Engineer: What surface does this 68-residue minibinder cover on signal peptidase I from Oikeobacillus pervagus?

The target, possibly a single domain, is: MTPTIQNEQKIQVDKKYYQDTPVKRGDIVLFEKEGEDFDQHAKRVIGLPNEMLEFKDGTVYIDGEKLSKKYHFNHVEGEAIQLKKNEYFVIGDNALSSKDSRHFGPLQEEEILGKVIIEED

The starting binder is: QIEFYVVRRITKDGRLFVYVYDENGNLIIEAFQEEPGAKEAIKINKKTGKTRIIPAESLNNPLDVLFQ

Folding the sequences together gives this model.
């Protein structure tokens, strides 16, 4: 029995993108966290440097304002955090099954390896 | 710049398969459910032969198959 093709996606990692361009909210970034078997990860940037993130009623508030609904998180909980000048907070798009900054803390700028770009057909 | 191509397929019996190719067309990752509706999937690194068990819901997110 032949499998049915459902979709094909092209994923690009641009490791030089951030040399001349700042990391923006909503970017998907490739990063490394030292530790176990999963050295490289890709997650969406939700918190930017110097921002205050609070988790309330299953959603994220950034500097007291509710995160835009365009980010489609179904339910997120976490501890409030004040990001420092070189810190980023990442959350996986499937927040219920993602291990991200809610678990291992914010990324340092140096841990970001590049921008991930997904092209759908 | 590094490129990957992710192809998702569903068998007639409902199993999810995900294939990841590098920019040269080499298959580098294969991930799939062994039975329809399984809660876990097998991920195979085609370059090393190493296998691991991942949550089946990861098959719906190409970044989870490719990274982590």
């Amino acid at each position: 029995m032949t499998p049915t093709i459902q979709n094909e996606q092209k994923i690009q990692v641009d490791k030089k993108y951030y040399q001349d361009t700042p990391v923006k909210r909503g970017d998907i970034v490739l990063f490394e966290k030292e530790g176990e078997d999963f050295d490289q990860h890709a997650k969406r940037v939700i918190g930017l440097p110097n921002e205050m993130l609070e988790f309330k009623d299953g959603t994220v508030y950034i500097d007291g304002e509710k995160l835009s609904k365009k980010y489609h998180f179904n339910h997120v909980e976490g501890e409030a955090i004040q990001l420092k000048k070189n810190e980023y907070f990442v959350i996986g798009d499937n927040a219920l099954s993602s291990k991200d900054s809610r678990h291992f803390g914010p990324l340092q700028e140096e841990e970001i390896l590049g921008k991930v770009i997904i092209e759908e057909d | 710049q590094i490129e990957f191509y992710v192809v998702r397929r569903i068998t007639k019996d409902g199993r999810l398969f995900v294939y990841v190719y590098d920019e040269n067309g080499n298959l580098i990752i294969e991930a799939f459910q062994e039975e329809p509706g399984a809660k876990e999937a097998i991920k195979i690194n085609k370059k090393t032969g190493k296998t691991r068990i991942i949550p089946a819901e990861s098959l719906n997110n190409p970044l989870d198959v490719l990274f982590q």

Analyst: It covers an exposed strand and a neighbouring hydrophobic patch. The binder's first strand pairs along target T4 to V13, while its helix and tail lie over target I11, I28, L30, A42 and I118. All complexes here are modelled, and the binding outcomes are predicted from them, not measured. Each design adds mutations to the best binder so far, called the template.

Engineer: What does I2Y/E57A do?

Analyst: Computed binding is about level, so the template stays. Y2 keeps the backbone hydrogen bond to target V13 and adds packing against V13 and K15. In a binder loop, A57 gives up glutamate's contact with target S97. The effects may cancel, or both may be small.

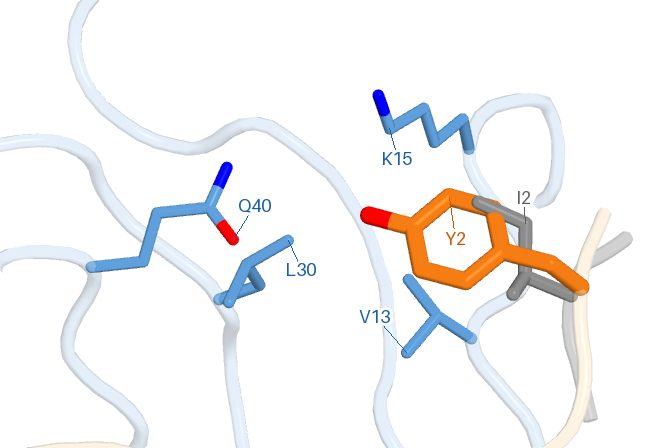
I2Y near target V13 and K15, with the old side chain gray, the new one orange and target residues blue. The close-ups each come from a single predicted structure, whose polar contacts are dashed; the text goes by what most predictions agree on, which may be fewer bonds.

Engineer: And E3A/F32Y?

Analyst: That is a predicted gain, and it becomes the template. Alanine removes the first-strand glutamate's salt bridge to target K10 and hydrogen bond to Q12. Position 32, in the binder's third strand, has no steady target contact either way. The contacts don't explain the gain, and neither mutation can be credited alone.

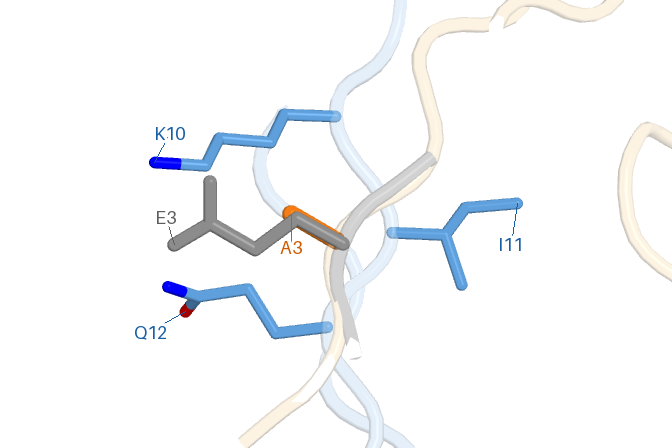
E3A beside target K10, I11 and Q12.

Engineer: How does F4I/E57K fare?

Analyst: Predicted affinity falls sharply. Binder position 4 keeps its backbone bond to target I11, and position 57 merely trades a glancing contact with target S97 for one with N94. Those small differences leave the loss unexplained.

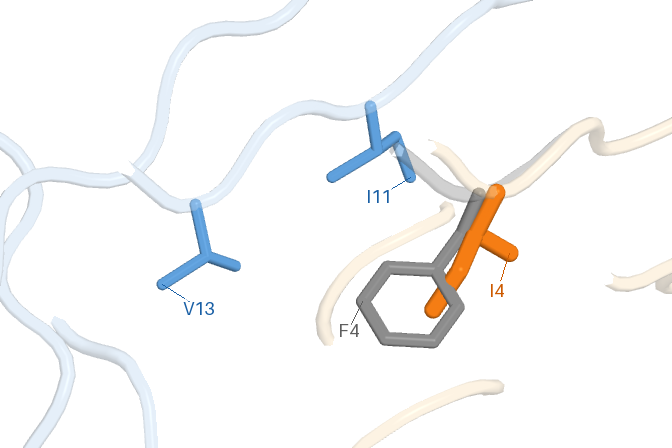
F4I near target I11 and V13.

Engineer: What about L63F/Q68E, in the helix and tail?

Analyst: It ranks far lower. L63 nestles among target I11, I28, A42 and I118, whereas phenylalanine reaches only I11 and I118. Binder P62 also leaves target I11, and binder R52 loses its salt bridge to target D39. The ring may fit poorly, though E68, still only grazing the target, could contribute.

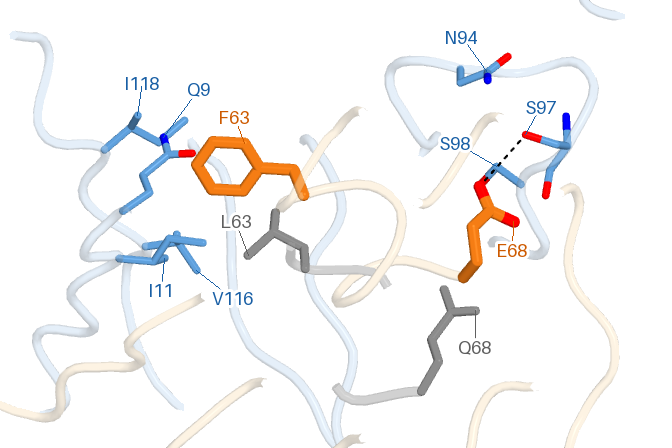
L63F/Q68E with target I11, S98 and I118.

Engineer: And R8Q/L63F?

Analyst: It brings a large predicted loss. The template's R8 pairs with the backbone of target Q6 and N7, and its L63 sits in the hydrophobic patch. The variant cannot be placed reliably, so there are no new contacts to interpret.

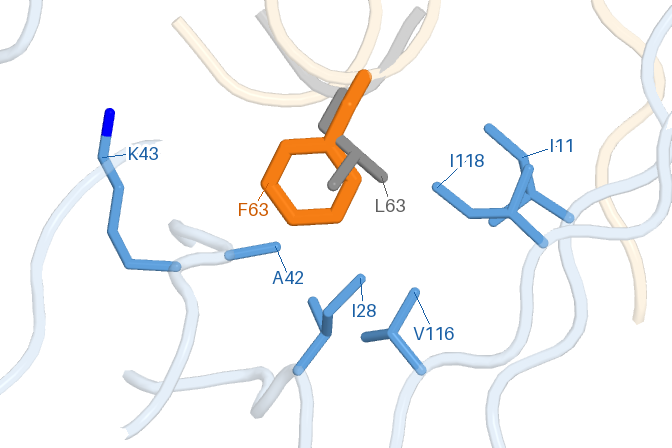
L63F laid onto the template's pose, near target I11, I28, A42 and I118.

Engineer: What happens with F4S/T11E/K12E, all in the first strand?

Analyst: Computed binding goes up, making this the template. S4 loses the backbone bond to target I11. E11 leaves threonine's place against target P3 to hydrogen-bond with the T4 backbone and Q6, while binder E12 meets target P3, where lysine had no steady contact.

Binder A3 also replaces I2 as the backbone partner of target V13. The register, meaning which residues pair across the strands, has slipped by one. Because strand side chains alternate faces, this changes which ones point toward the hydrophobic patch. The shift may underlie the gain, but no single mutation is isolated.

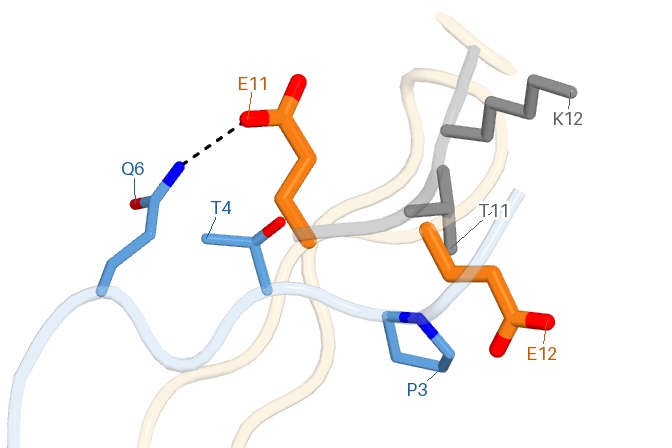
T11E/K12E beside target P3, T4 and Q6.

Engineer: What does Y5M/R8T do from there?

Analyst: It is predicted to diminish binding greatly. M5 lies against target E8, Q9 and K10, losing tyrosine's backbone bond to I11. T8 bonds to the backbone of target N7 but cannot replace arginine's salt bridge to E8. The strand returns to its starting register, a plausible cause.

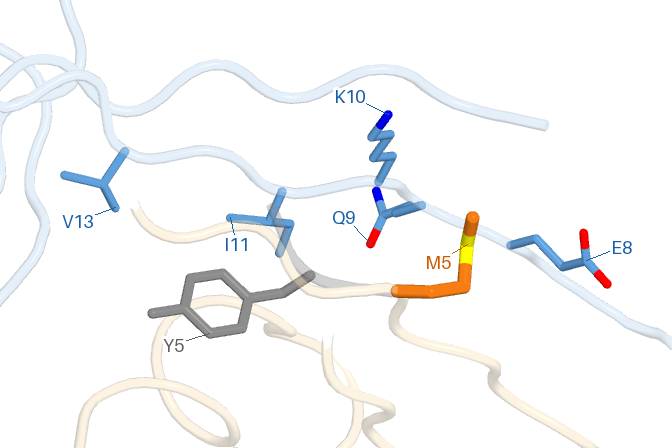
Y5M near target E8, Q9, K10 and I11.

Engineer: And S4M/E11D?

Analyst: Computed binding goes far down. M4 pairs with target I11, again in the starting register. The shorter D11 rests against target P3, without glutamate's bonds to T4 and Q6. A hydrophobic residue at binder position 4 may favor the old alignment, and aspartate may lack the reach to hold the new one.

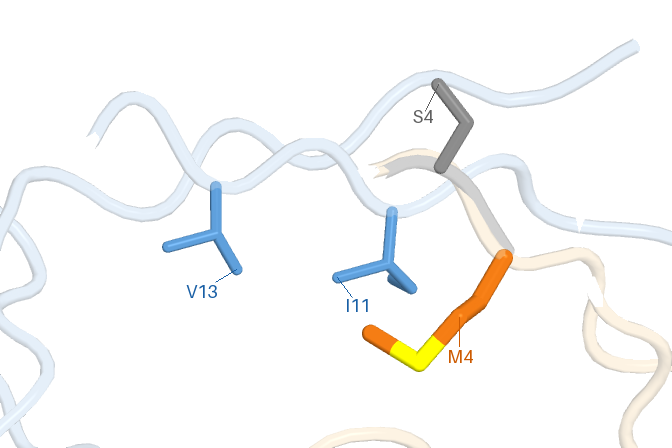
S4M near target I11 and V13, with the old binder laid onto the new pose.

Engineer: How about L63E/F67P?

Analyst: The predicted loss is large. E63 retains only target A42 from leucine's hydrophobic contacts and brings a negative charge near target D93. P67 loses the ring's contacts with target V13, L30 and A42. Stripped packing and charge repulsion probably both matter.

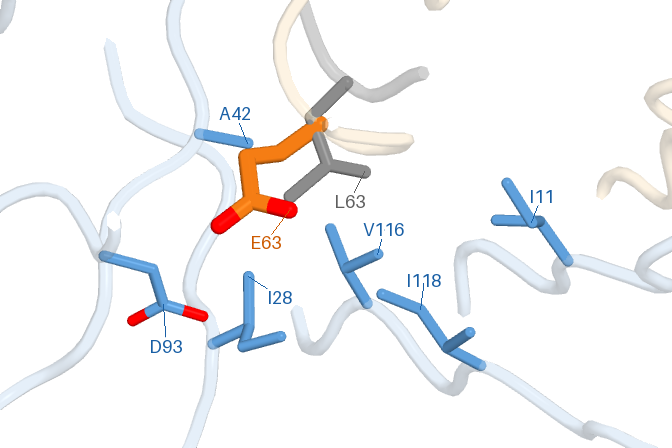
L63E among target I11, A42, D93 and I118.

Engineer: What about S4E/L63I?

Analyst: It ranks about the same and isn't carried forward. E4 hydrogen-bonds to target Q12, which serine only brushes. I63 loses target I28 but keeps I11, A42 and I118, suggesting that the patch tolerates another aliphatic side chain of leucine's size.

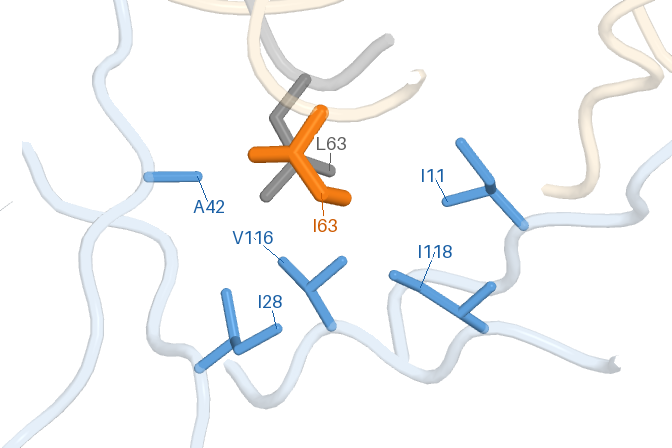
L63I with target I11, I28, A42 and I118.

Engineer: And R9L/E12Y?

Analyst: Predicted affinity holds steady, as does the template. L9 preserves arginine's backbone bonds to target Q6 and N7, which need no particular side chain. Y12 extends contact from target P3 to M1 and T2, hydrogen-bonding to the M1 backbone. Binder E11 loses its hydrogen bond to target Q6, perhaps offsetting that.

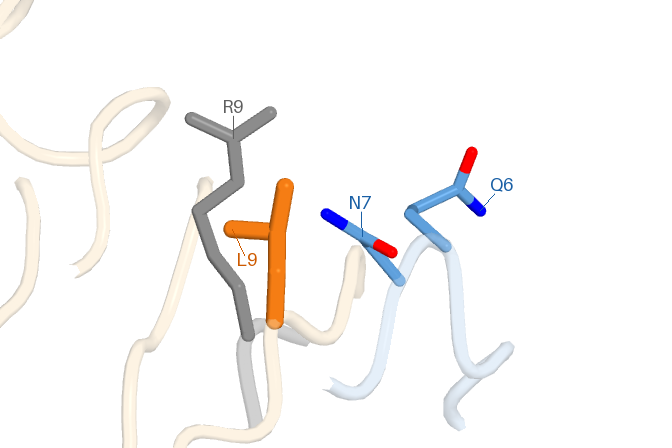
R9L beside target Q6 and N7.

Engineer: What comes of Q1W/L16Q/Q68M?

Analyst: It ranks much lower. W1 lies against target Q12, D14 and I117, where glutamine makes only light contact. Binder position 16, in the second strand, loses a faint contact with target Q6, and M68 stays against target F38. The starting register returns, which may outweigh tryptophan's added packing.

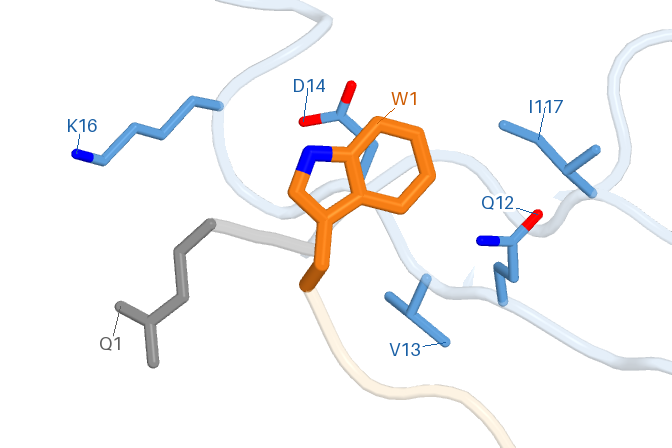
Q1W near target Q12, D14 and I117.

Engineer: How does A3E/V7I compare?

Analyst: Computed binding is essentially unchanged, so neither mutation is kept. Both positions retain their backbone pairing. E3 adds a salt bridge to target K15, and I7 reaches target I11. However, binder L63 loses target I11 and binder F67 loses target V13, so contacts may simply be redistributed.

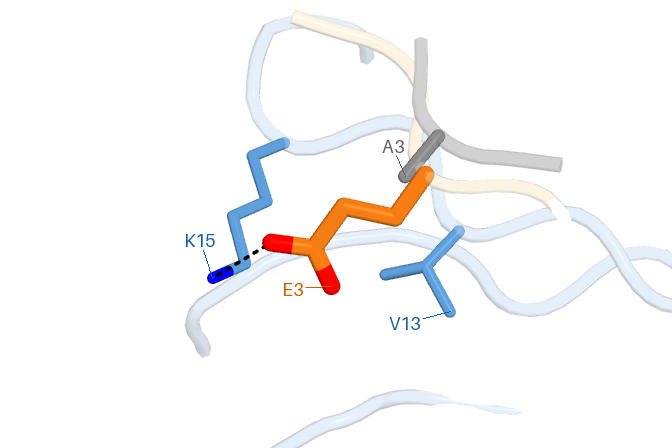
A3E beside target V13 and K15.

Engineer: And L66I/F67I?

Analyst: Predicted affinity falls steeply. I66 still touches target I11, while I67 keeps target L30 and A42 and exchanges V13 for Q40 and H41. Farther away, binder E11 loses its backbone bond to target T4. Isoleucine's branching may suit the helix less well, or it may substitute poorly for the ring.

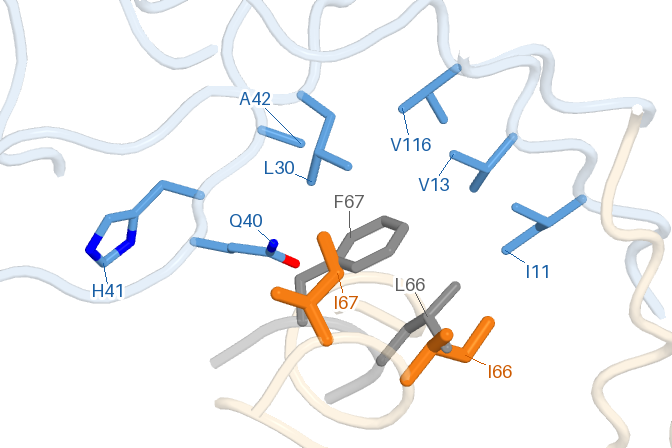
L66I/F67I with target I11, V13, L30 and H41.

Engineer: What does E11L/D64N do?

Analyst: It is predicted to diminish binding substantially. L11 loses glutamate's bonds to target T4 and Q6, and neutral N64 loses the helix aspartate's salt bridge to target K43. The strand also slips back. Either acid could be helping to anchor the template's pose.

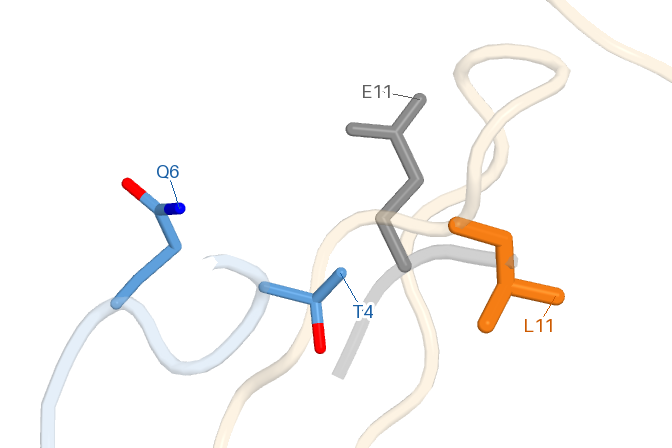
E11L near target T4 and Q6.

Engineer: How about R9K/L63F?

Analyst: That gives a large predicted loss. K9 retains the backbone bonds to target Q6 and N7. F63 gains target V116 but loses I11, as does binder P62. Every design containing L63F ranks far lower, which points to the bulky ring, although it never appears alone.

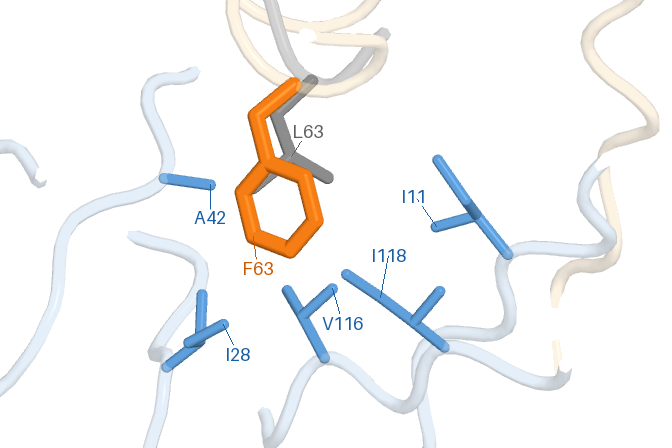
L63F among target I11, I28, V116 and I118.

Engineer: And Q33E/R52Q?

Analyst: Predicted affinity rises, and this becomes the template. Binder loop position 33 has no steady target contact before or after, and Q52, in the fifth strand, drops arginine's contact with target F38. Elsewhere, binder D13, L63 and F67 gain target M1, V116 and H41 respectively, while L63 leaves target A42 and Q68 leaves target F38. The benefit may be indirect, and its source is unclear.

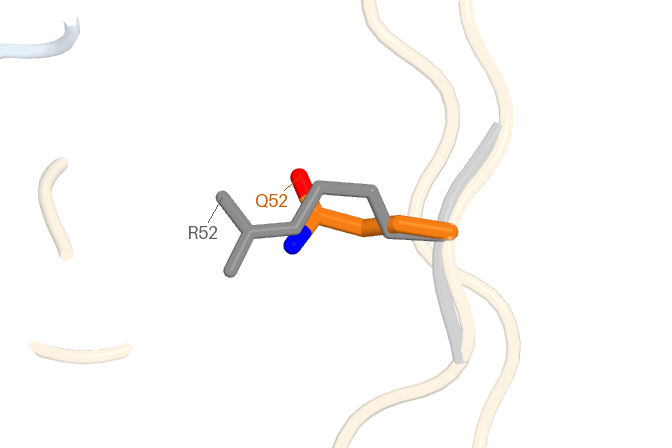
R52Q, with the old binder laid onto the new pose.

Engineer: What happens with Q1Y/V7Q/Q68Y?

Analyst: Computed binding goes down sharply. Y1 trades a backbone bond to target K15 for contacts with Q12, V13 and D14. Polar Q7 leaves target Q9 and I11 for I5 and E8. Y68 only skims target D39, losing glutamine's bonds to D39 and Q40. The register reverts too, so both strand and tail may contribute.

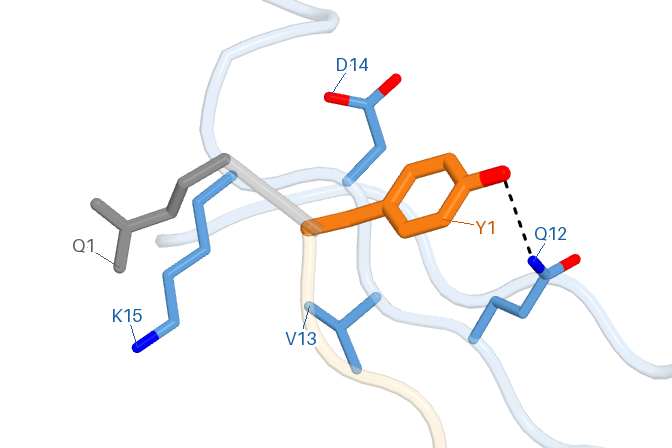
Q1Y near target Q12, V13, D14 and K15.

Engineer: And Q1D/Y5R/Q68M?

Analyst: It ranks far lower. D1 bonds to the backbone of target K15 but sits near the like-charged D14. R5 forms a salt bridge with target E8 instead of pairing with I11, and M68 trades the tail's hydrogen bonds for a faint contact with target F38. The starting register returns, and the new salt bridge apparently cannot compensate.

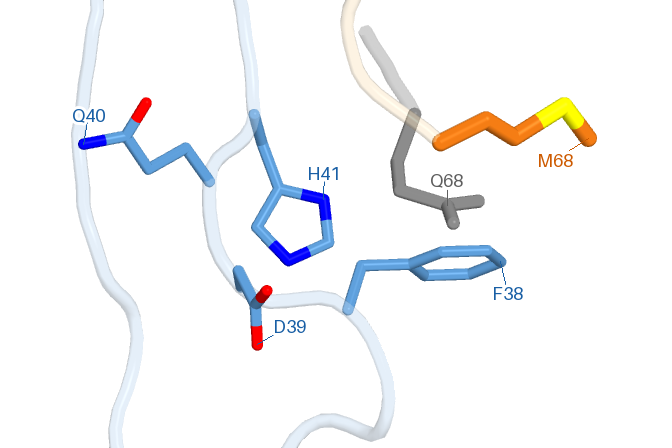
Q68M near target F38, D39, Q40 and H41.

Engineer: Which design is best overall?

Analyst: The one carrying E3A/F4S/T11E/K12E/F32Y/Q33E/R52Q. It ranks far higher than the start, and its interface is predicted with confidence.

Its sequence is: QIASYVVRRIEEDGRLFVYVYDENGNLIIEAYEEEPGAKEAIKINKKTGKTQIIPAESLNNPLDVLFQ

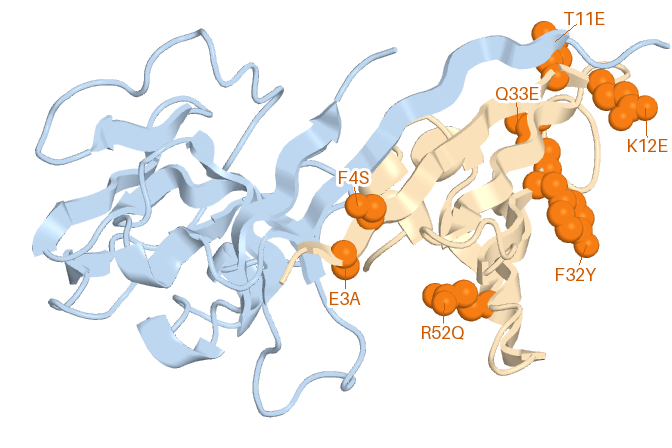
The final complex, with the target pale blue, the binder pale orange and side chains that differ from the start as orange spheres.

Engineer: So what does this target want from a binder?

Analyst: The predictions favor a strand whose positions 1, 3, 5, 7, 9 and 11 pair along the target backbone from K15 to T4. That register goes with a polar residue at binder position 4, tyrosine at 5, valine or isoleucine at 7, arginine at 8 facing target E8, and glutamate at 11 reaching target Q6. Binder positions 3, 9 and 12 appear more tolerant.

Over the hydrophobic patch, they favor binder P62, leucine or isoleucine at 63, leucine at 66 and phenylalanine at 67. At its rim, binder D64 can meet target K43, and binder Q68 bonds to target D39 and Q40.

Since the mutations come in groups, these preferences are inferences. The predictions argue against a ring or a charge at binder position 63, replacing F67, and aromatics at position 1. Above all, they disfavor combinations that send the strand back to its starting register, even when those add local contacts.